# A nanobody against a response regulator receiver domain

The target was a receiver domain-containing response regulator protein from Reichenbachiellaceae. Its site joined a helical face, mixing hydrophobic and charged side chains, to the neighbouring loops. The binder was a 113-residue nanobody, numbered here sequentially rather than by an antibody scheme. Nothing was measured: all structures and binding effects were computational predictions.

Target sequence: MKKLKCVLLIDDDKDCNFLQKRTILRSTWVEYVEVARNGEMALEILKKAKFTPELIFLDINMPKMNGWEFLNELKKIKDTFEKKIVVIMLSSSLNPDDRVLAETYDIVGGFQSKYLDEASLKQILVDHFPTRFDFQQKASR

Starting nanobody: QVQLQESGGGLVQPGGSLRLSCAASGTISSLFFMGWYRQAPGKERELVASINDGGNAFYAESVEGRFTISRDNVKNTLYLQMNSLKPEDTAMYYCRDFIANSWGQGTQVTVSS

Folding the sequences together gives this model.
């Protein structure tokens, strides 16, 4: 398996970012994790990144630039990156209207509750990076 | 809307133990991603322990080996077992649901001889 080079976490909550970064790095499937506490910071990280994040976890509700505003800005610049970017949107409420809106963005690969563990990370990697993450499981569903 | 209510605080001697409880109620409560915070006088509130859906726990360095976070999904209750308590553990303790971004009102723990 080849690691993802960089994942970007976008959430205004410092403790959520700390705990989720810890989970991602302990999995050993990701080499670097960048953190942004708002959409504006996330855009600056993307513009200056040595390694383009291939996977972004994006919280919808943030101050300054919310998750939807960030998505709209990302759409404008996504083709300037050498790698395809997959966005997984995180929501505390799983509002059905938000899920429908998220599905209108072709860069968005998923919409789920605001928590991440090793099992959910594994499933995301299998679903979106199958040529790099081909886990041979003895018991698979 | 998730409502959180802490209990189990009190006055204890150094070396003693307390078990904090956080009862969750409301429309939907999950306990999937929960934490305990504390705030000592004159200090900022800090994360003490957390537990995720898979049962993985995080502990702050100052409490690792002495505190244990757990949950009971039947009772919708989060616990913090605090052993070998020190005067430095004196603080108001808060329970948090990270998904709902809900906080309890706090329970006071005082470690004094």
């Amino acid at each position: 398996m080849k690691k993802l080079k960089c994942v970007l976490l976008i959430d205004d909550d410092k403790d959520c970012n700390f705990l989720q970064k810890r989970t991602i790095l302990r999995s050993t499937w990701v080499e670097y994790v960048e953190v942004a506490r708002n959409g504006e910071m996330a855009l600056e990280i993307l513009k200056k990144a040595k390694f383009t994040p291939e996977l972004i976890f994006l919280d919808i509700n943030m101050p300054k630039m919310n998750g939807w505003e960030f998505l709209n800005e990302l759409k404008k610049i996504k083709d300037t990156f050498e790698k395809k970017i997959v966005v997984i949107m995180l929501s505390s409420s799983l509002n059905p209207d938000d899920r429908v809106l998220a599905e209108t963005y072709d860069i968005v690969g998923g919409f789920q509750s605001k928590y991440l563990d090793e099992a959910s990370l594994k499933q995301i990697l299998v679903d979106h990076f199958p040529t790099r993450f081909d886990f041979q499981q003895k018991a698979s569903r | 809307q998730v409502q959180l209510q802490e209990s189990g605080g009190g006055l204890v001697q150094p070396g003693g133990s307390l078990r904090l409880s956080c009862a969750a109620s409301g429309t939907i409560s999950s306990l999937f991603f929960m934490g305990w915070y504390r705030q000592a006088p004159g200090k900022e509130r800090e994360l003490v322990a957390s537990i995720n859906d898979g049962g993985n726990a995080f502990y702050a360095e100052s409490v690792e080996g002495r505190f244990t976070i757990s949950r009971d999904n039947v009772k919708n209750t989060l616990y913090l077992q605090m052993n070998s308590l020190k005067p430095e553990d004196t603080a108001m303790y808060y329970c948090r649901d990270f998904i709902a971004n809900s906080w309890g009102q706090g329970t006071q723990v005082t470690v004094s001889s």

At the start, binder residues F33, L47, S50, F58 and F98 surrounded target L19. Binder Y37 hydrogen-bonded to target D15, and binder R96 formed a salt bridge with target D13. Each design was compared with its parent, the best sequence up to that point.

## The target's loops and the edge of CDR2

The first design was F32K/I99G, in CDR1 and CDR3, where both original side chains packed against target Y115. What it did to predicted binding, relative to the parent, was improve it greatly. K32 still lay against Y115, G99 only grazed target S92 and K114, and the binder's G54 backbone gained a hydrogen bond to target D117. Less bulk around Y115 may have let the loops settle, though the replacements were not separated. This became the parent.

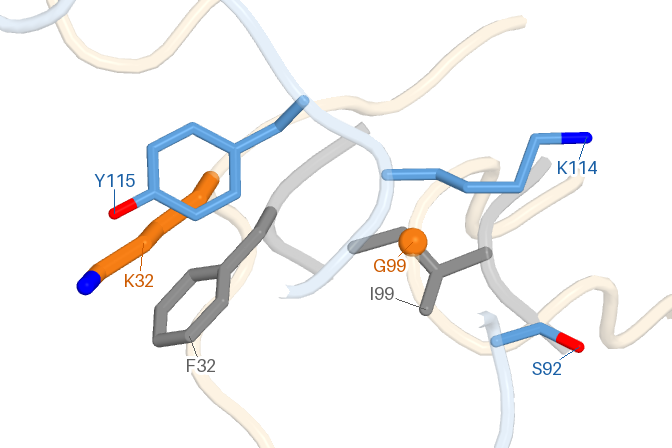
I99G and F32K near target S92, K114 and Y115, with old side chains gray, new ones orange and target residues blue. Each close-up shows one of several predicted models, with close polar atoms joined by dashes; the description keeps to bonds found in a majority of the models.

N56W/A100S changed a CDR2 asparagine with no steady target contact and a CDR3 alanine that brushed target S92. The pair weakened predicted binding. W56 spread over target R22, T23 and R26, and S100 stayed marginal, but binder S50 left target L19 and the G54 bond to D117 disappeared. Those losses may have outweighed the new packing, and the parent stayed.

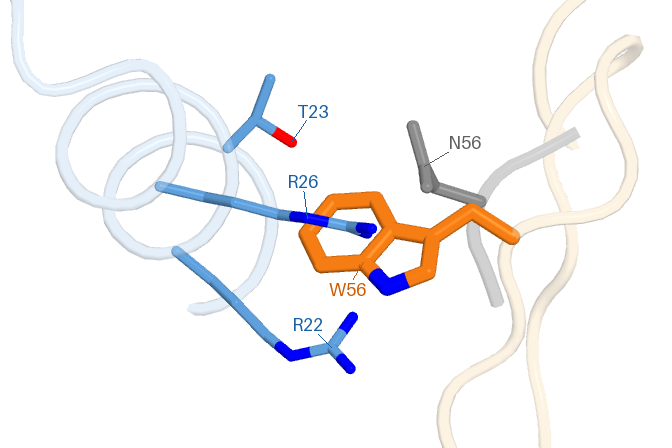
N56W beside target R22, T23 and R26.

S50L/N52K/G54N altered CDR2 residues that respectively packed on target L19, lay against target D117 and bonded to D117 through the backbone. The modelled interaction lost much of its strength. No reliable pose emerged, so crowding from the three larger side chains was only a guess.

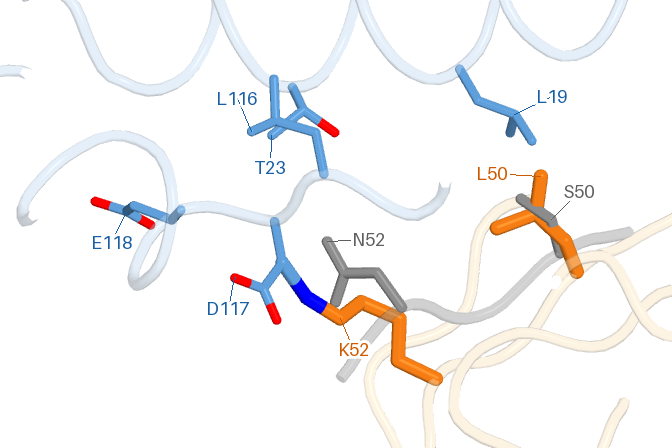
N52K and S50L with target L19, T23, L116, D117 and E118.

In A57T/G99N, the old alanine's backbone bonded to target R22, and the glycine grazed target S92 and K114. The effect on predicted binding was essentially nothing, and the parent was retained. T57 kept the R22 bond, as a main-chain contact can. N99 bonded to the K114 backbone and packed on K114 and Y115, but these additions brought no evident net benefit.

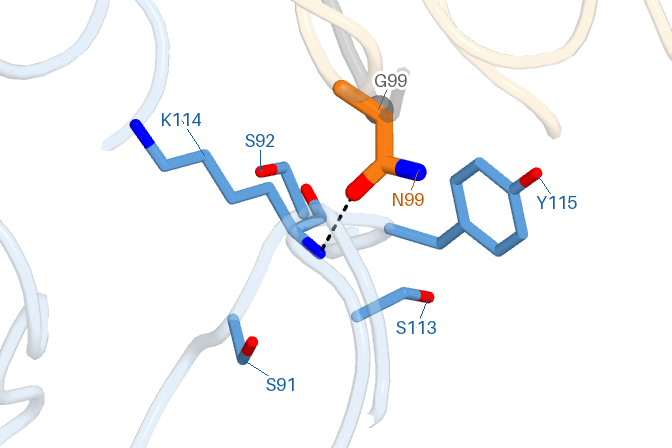
G99N among target S91, S92, S113, K114 and Y115.

G54I/G99S replaced two glycines, one bonded to target D117 and the other just reaching target S92 and K114. These replacements greatly weakened computed binding. I54 made no steady contact, S99 skimmed S92 and Y115, and binder S50 left L19, although binder D53 gained a hydrogen bond to Y115. A branched residue at 54 may have distorted a turn suited to glycine.

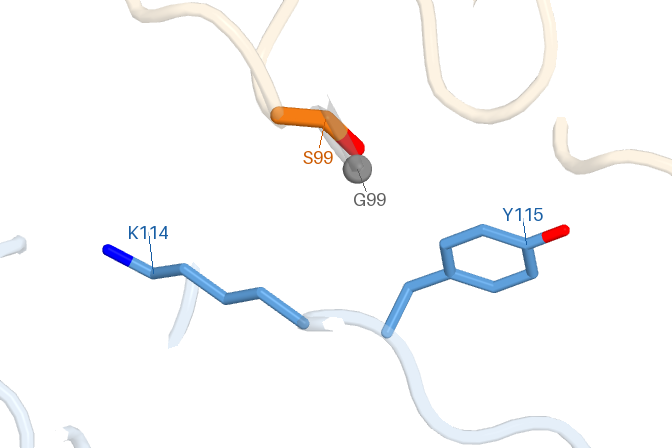
G99S next to target K114 and Y115.

## The helical face and the adjacent aspartate

N52P/D53S/F58T changed an asparagine resting on target D117, an aspartate close to that same negative charge, and a phenylalanine covering target F18, L19 and R22. The predicted interaction fell far below the parent's. P52 had no steady contact, S53 hardly reached D117, and T58 kept only R22. Binder L47 lost L19 and the G54 bond went, while binder D97 gained a bond to Y115. Uncovering the hydrophobic patch probably cost more than any relief of charge repulsion repaid.

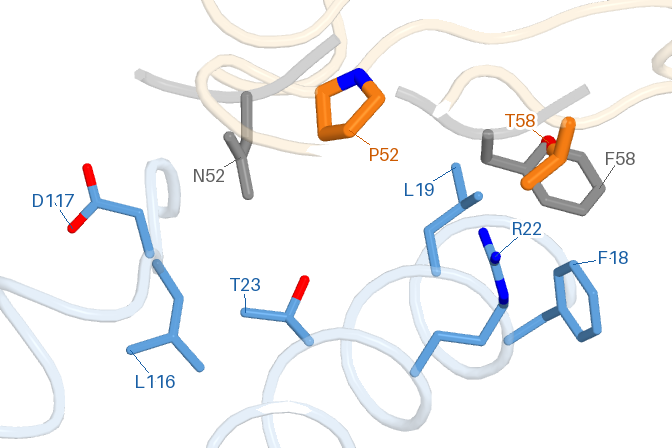
F58T and N52P with target F18, L19, R22, T23, L116 and D117.

F58Y/F98T involved two rings on target L19, with F58 also touching target F18 and R22, and F98 touching target C16. What this variant did to predicted binding was reduce it sharply. It gave no trustworthy pose. Threonine would offer much less hydrophobic cover than F98, but the tyrosine's share of the loss could not be separated.

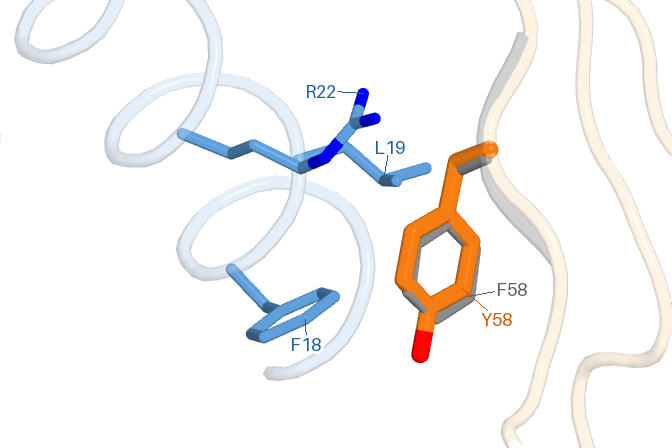
F58Y by target F18, L19 and R22, with the variant laid onto the earlier design's pose.

G54N/R96W replaced the glycine bonded to target D117 and the arginine paired with target D13. Together they weakened modelled binding severely, and no dependable pose was found. Tryptophan cannot supply a salt bridge, a plausible cause, although every design that altered G54 had fared very poorly.

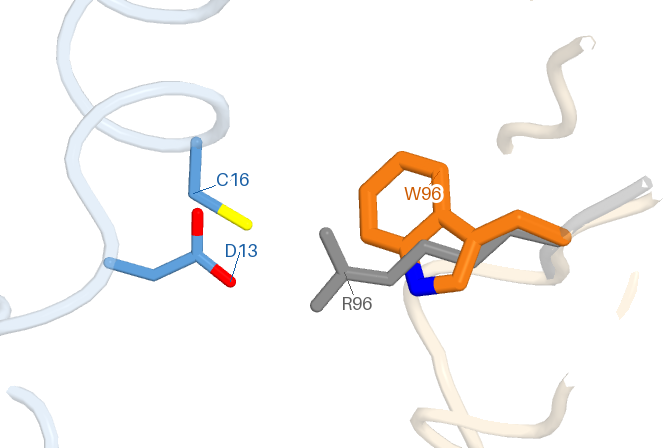
R96W near target D13 and C16, with the variant laid onto the earlier design's pose.

## CDR1 and CDR2 between Y115 and the helix

K32W was a single replacement of the lysine lying against target Y115. The predicted interaction lost strength against the parent. Despite its size, the tryptophan made only glancing contact with Y115. A flexible, positive side chain apparently fitted this spot near acidic D117 better than a rigid ring.

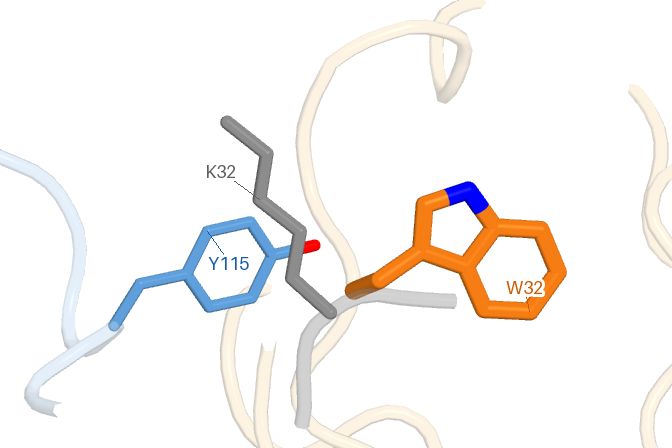
K32W beside target Y115.

F33L/N56W/A57P changed a ring packed on target L19 and Y115, an asparagine without a steady partner, and the alanine whose backbone bonded to target R22. Their effect on predicted binding was to improve it, and this became the parent. L33 kept both contacts, P57 kept the backbone bond, and W56 covered target R22, T23 and R26, although the G54 bond to D117 was lost.

W56 had made the same contacts in the weaker N56W/A100S design, so its company evidently mattered. Proline may have stiffened CDR2, or leucine eased the fit, but no replacement could be credited alone.

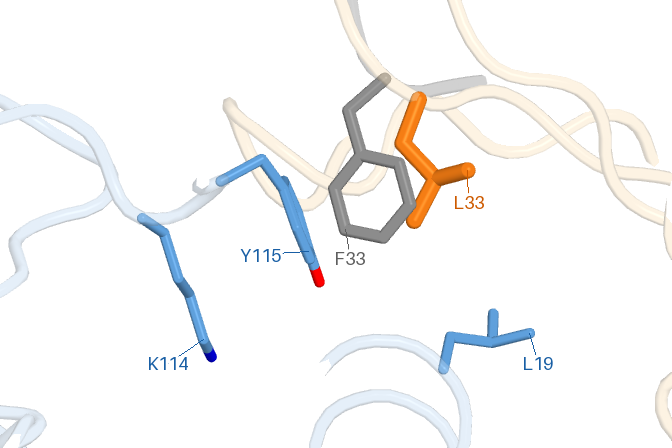
F33L with target L19, K114 and Y115.

L33Y/F58I altered the leucine bridging target L19 and Y115 and the ring over target F18, L19 and R22. The pair greatly weakened predicted binding and left no convincing pose. Tyrosine may have crowded position 33, while isoleucine, though hydrophobic, lacks a broad, flat face.

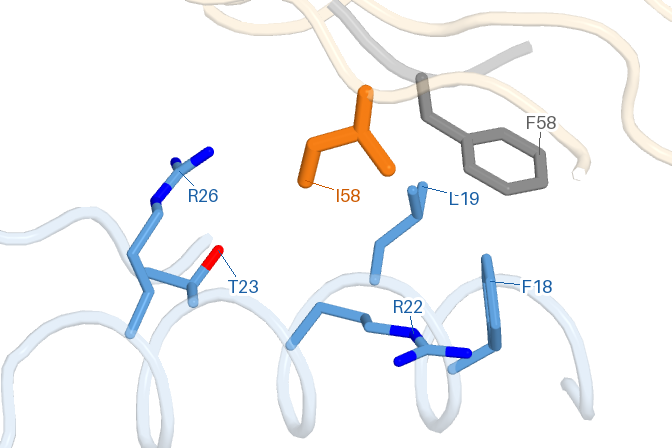
F58I against target F18, L19, R22, T23 and R26.

N52T replaced a CDR2 asparagine that, in this parent, had no steady target contact. The modelled interaction gained strength, and the design became the parent. T52 itself only brushed target Y115, but binder K32 acquired a hydrogen bond to target S120. The benefit was probably indirect, with the compact threonine helping the neighbouring CDR1 into position.

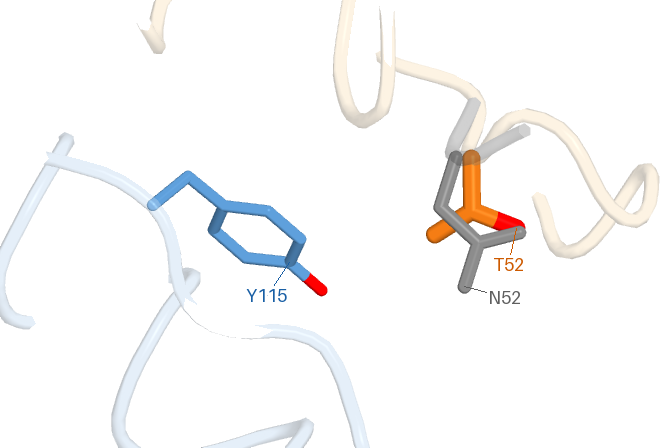
N52T near target Y115.

In K32Y/N101T, the outgoing lysine packed on target Y115 and D117, formed a salt bridge with D117 and bonded to S120, while the asparagine grazed target S92. What the variant did to computed binding was reduce it. Y32 retained only the Y115 packing, and T101 skimmed S92 and K114. Losing the lysine's polar contacts was the likely cause, consistent with K32W.

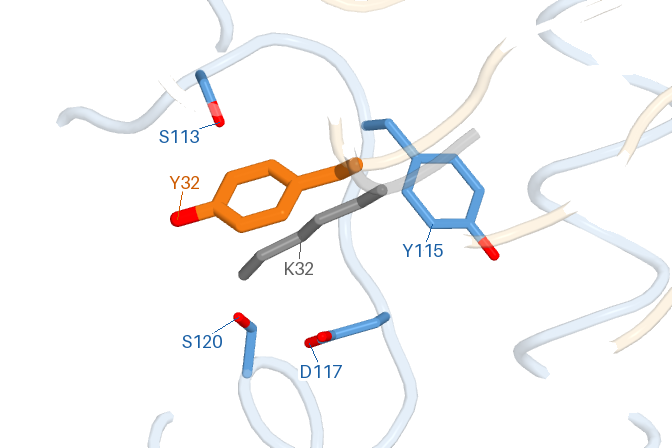
K32Y with target S113, Y115, D117 and S120.

## CDR2 along the arginine-bearing helix

W56D/F58Y/G99E changed the tryptophan on target R22, T23 and R26, the phenylalanine on target F18, L19 and R22, and a glycine lightly touching target S91, S92, K114 and Y115. The combination weakened predicted binding. D56 formed a salt bridge with R26, Y58 preserved the ring's contacts, and E99 bonded to target S113, but binder K32 lost S120. An exposed ion pair may have been a poor trade for the tryptophan's broad packing.

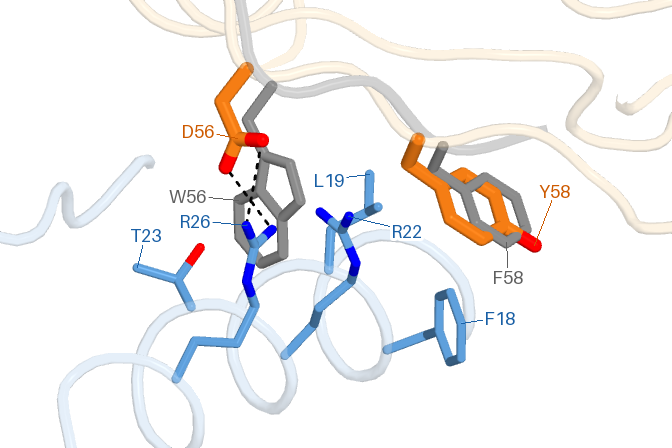
F58Y and W56D along target F18, L19, R22, T23 and R26.

W56E/F58S replaced both rings on that helix, which together covered target F18, L19, R22, T23 and R26. The predicted interaction lost a great deal of strength. E56 paired with R26 and S58 bonded to R22, while binder L47 lost L19 and P57 lost its R22 bond. Polar contacts apparently could not substitute for aromatic cover.

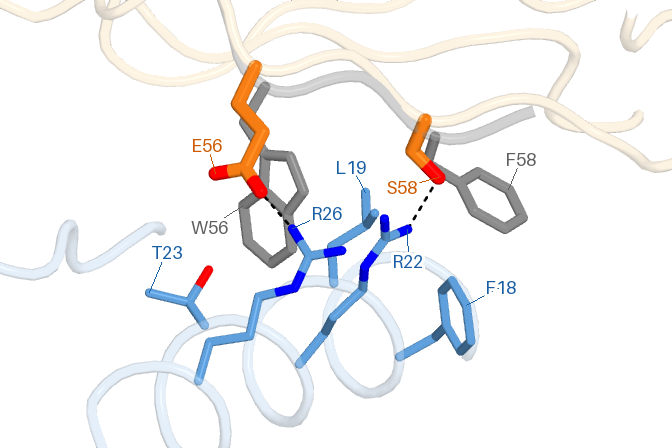
F58S and W56E facing target F18, L19, R22, T23 and R26.

S50H/F58D/G99N changed the serine against target L19, the ring over target F18, L19 and R22, and the glycine skirting the target's loops. The effect on predicted binding was a large reduction, with no credible pose. G99N had been tolerated in an earlier parent, so suspicion fell on added bulk at 50 and a charge against the hydrophobic patch at 58.

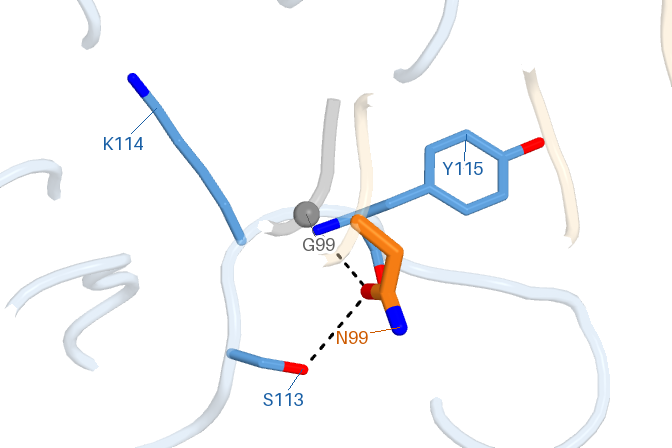
G99N beside target S113, K114 and Y115.

T52K replaced only the threonine that brushed target Y115. It greatly weakened predicted binding, and the parent stood. K52 reached target T23 with a hydrogen bond, but binder K32 lost its packing on D117 and its bond to S120. The long, positive side chain may have displaced or repelled K32, again linking position 52 to CDR1.

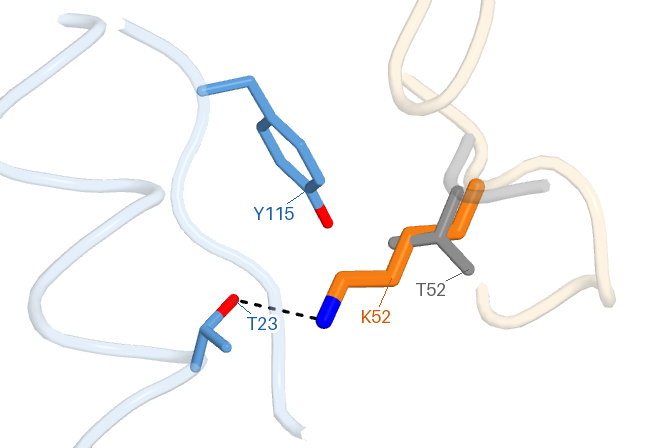
T52K with target T23 and Y115.

## What this target wants from a binder

The best design overall came from the N52T step and carried F32K/F33L/N52T/N56W/A57P/I99G. It had a confidently modelled interface and was predicted to bind far better than the starting nanobody.

Final nanobody: QVQLQESGGGLVQPGGSLRLSCAASGTISSLKLMGWYRQAPGKERELVASITDGGWPFYAESVEGRFTISRDNVKNTLYLQMNSLKPEDTAMYYCRDFGANSWGQGTQVTVSS

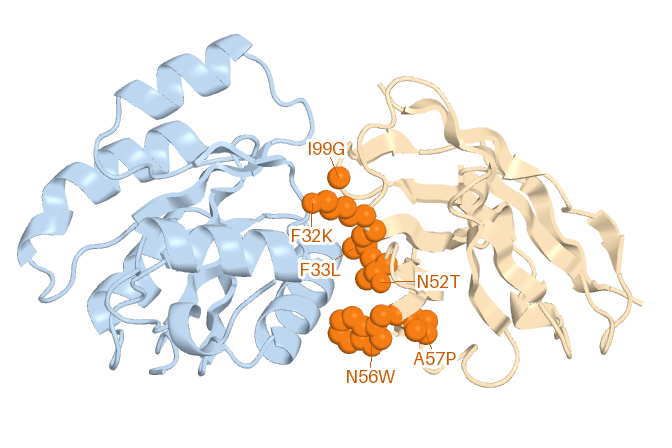
The whole final complex, with the target pale blue, the binder pale orange and side chains that differ from the start as orange spheres.

The predictions favored hydrophobic cover around target L19, supplied by binder L33, L47, F58 and F98, with a small serine at 50. Position 58 appeared to need an aromatic ring: phenylalanine was in every parent, tyrosine could preserve its contacts, and all designs with a nonaromatic residue there fell far behind, though each carried other replacements. Further along the helix, they favored W56 over target R22, T23 and R26, in company with L33 and P57.

Around that core, the favored polar contacts were binder K32 with target D117 and S120, binder R96 with target D13, and binder Y37 with target D15. The evidence was firmest for K32, since R96 was never changed alone and Y37 never changed at all. Compact threonine suited position 52, and glycine was retained at 54 and 99, although 99 also tolerated asparagine alongside A57T.

The predictions argued against aromatic residues at 32 and lysine at 52 and, less directly, against enlarging 50 or 54 or trading the helix-covering rings for acidic or small polar residues. A new hydrogen bond or salt bridge often came with weaker predicted binding when existing contacts were lost along the way.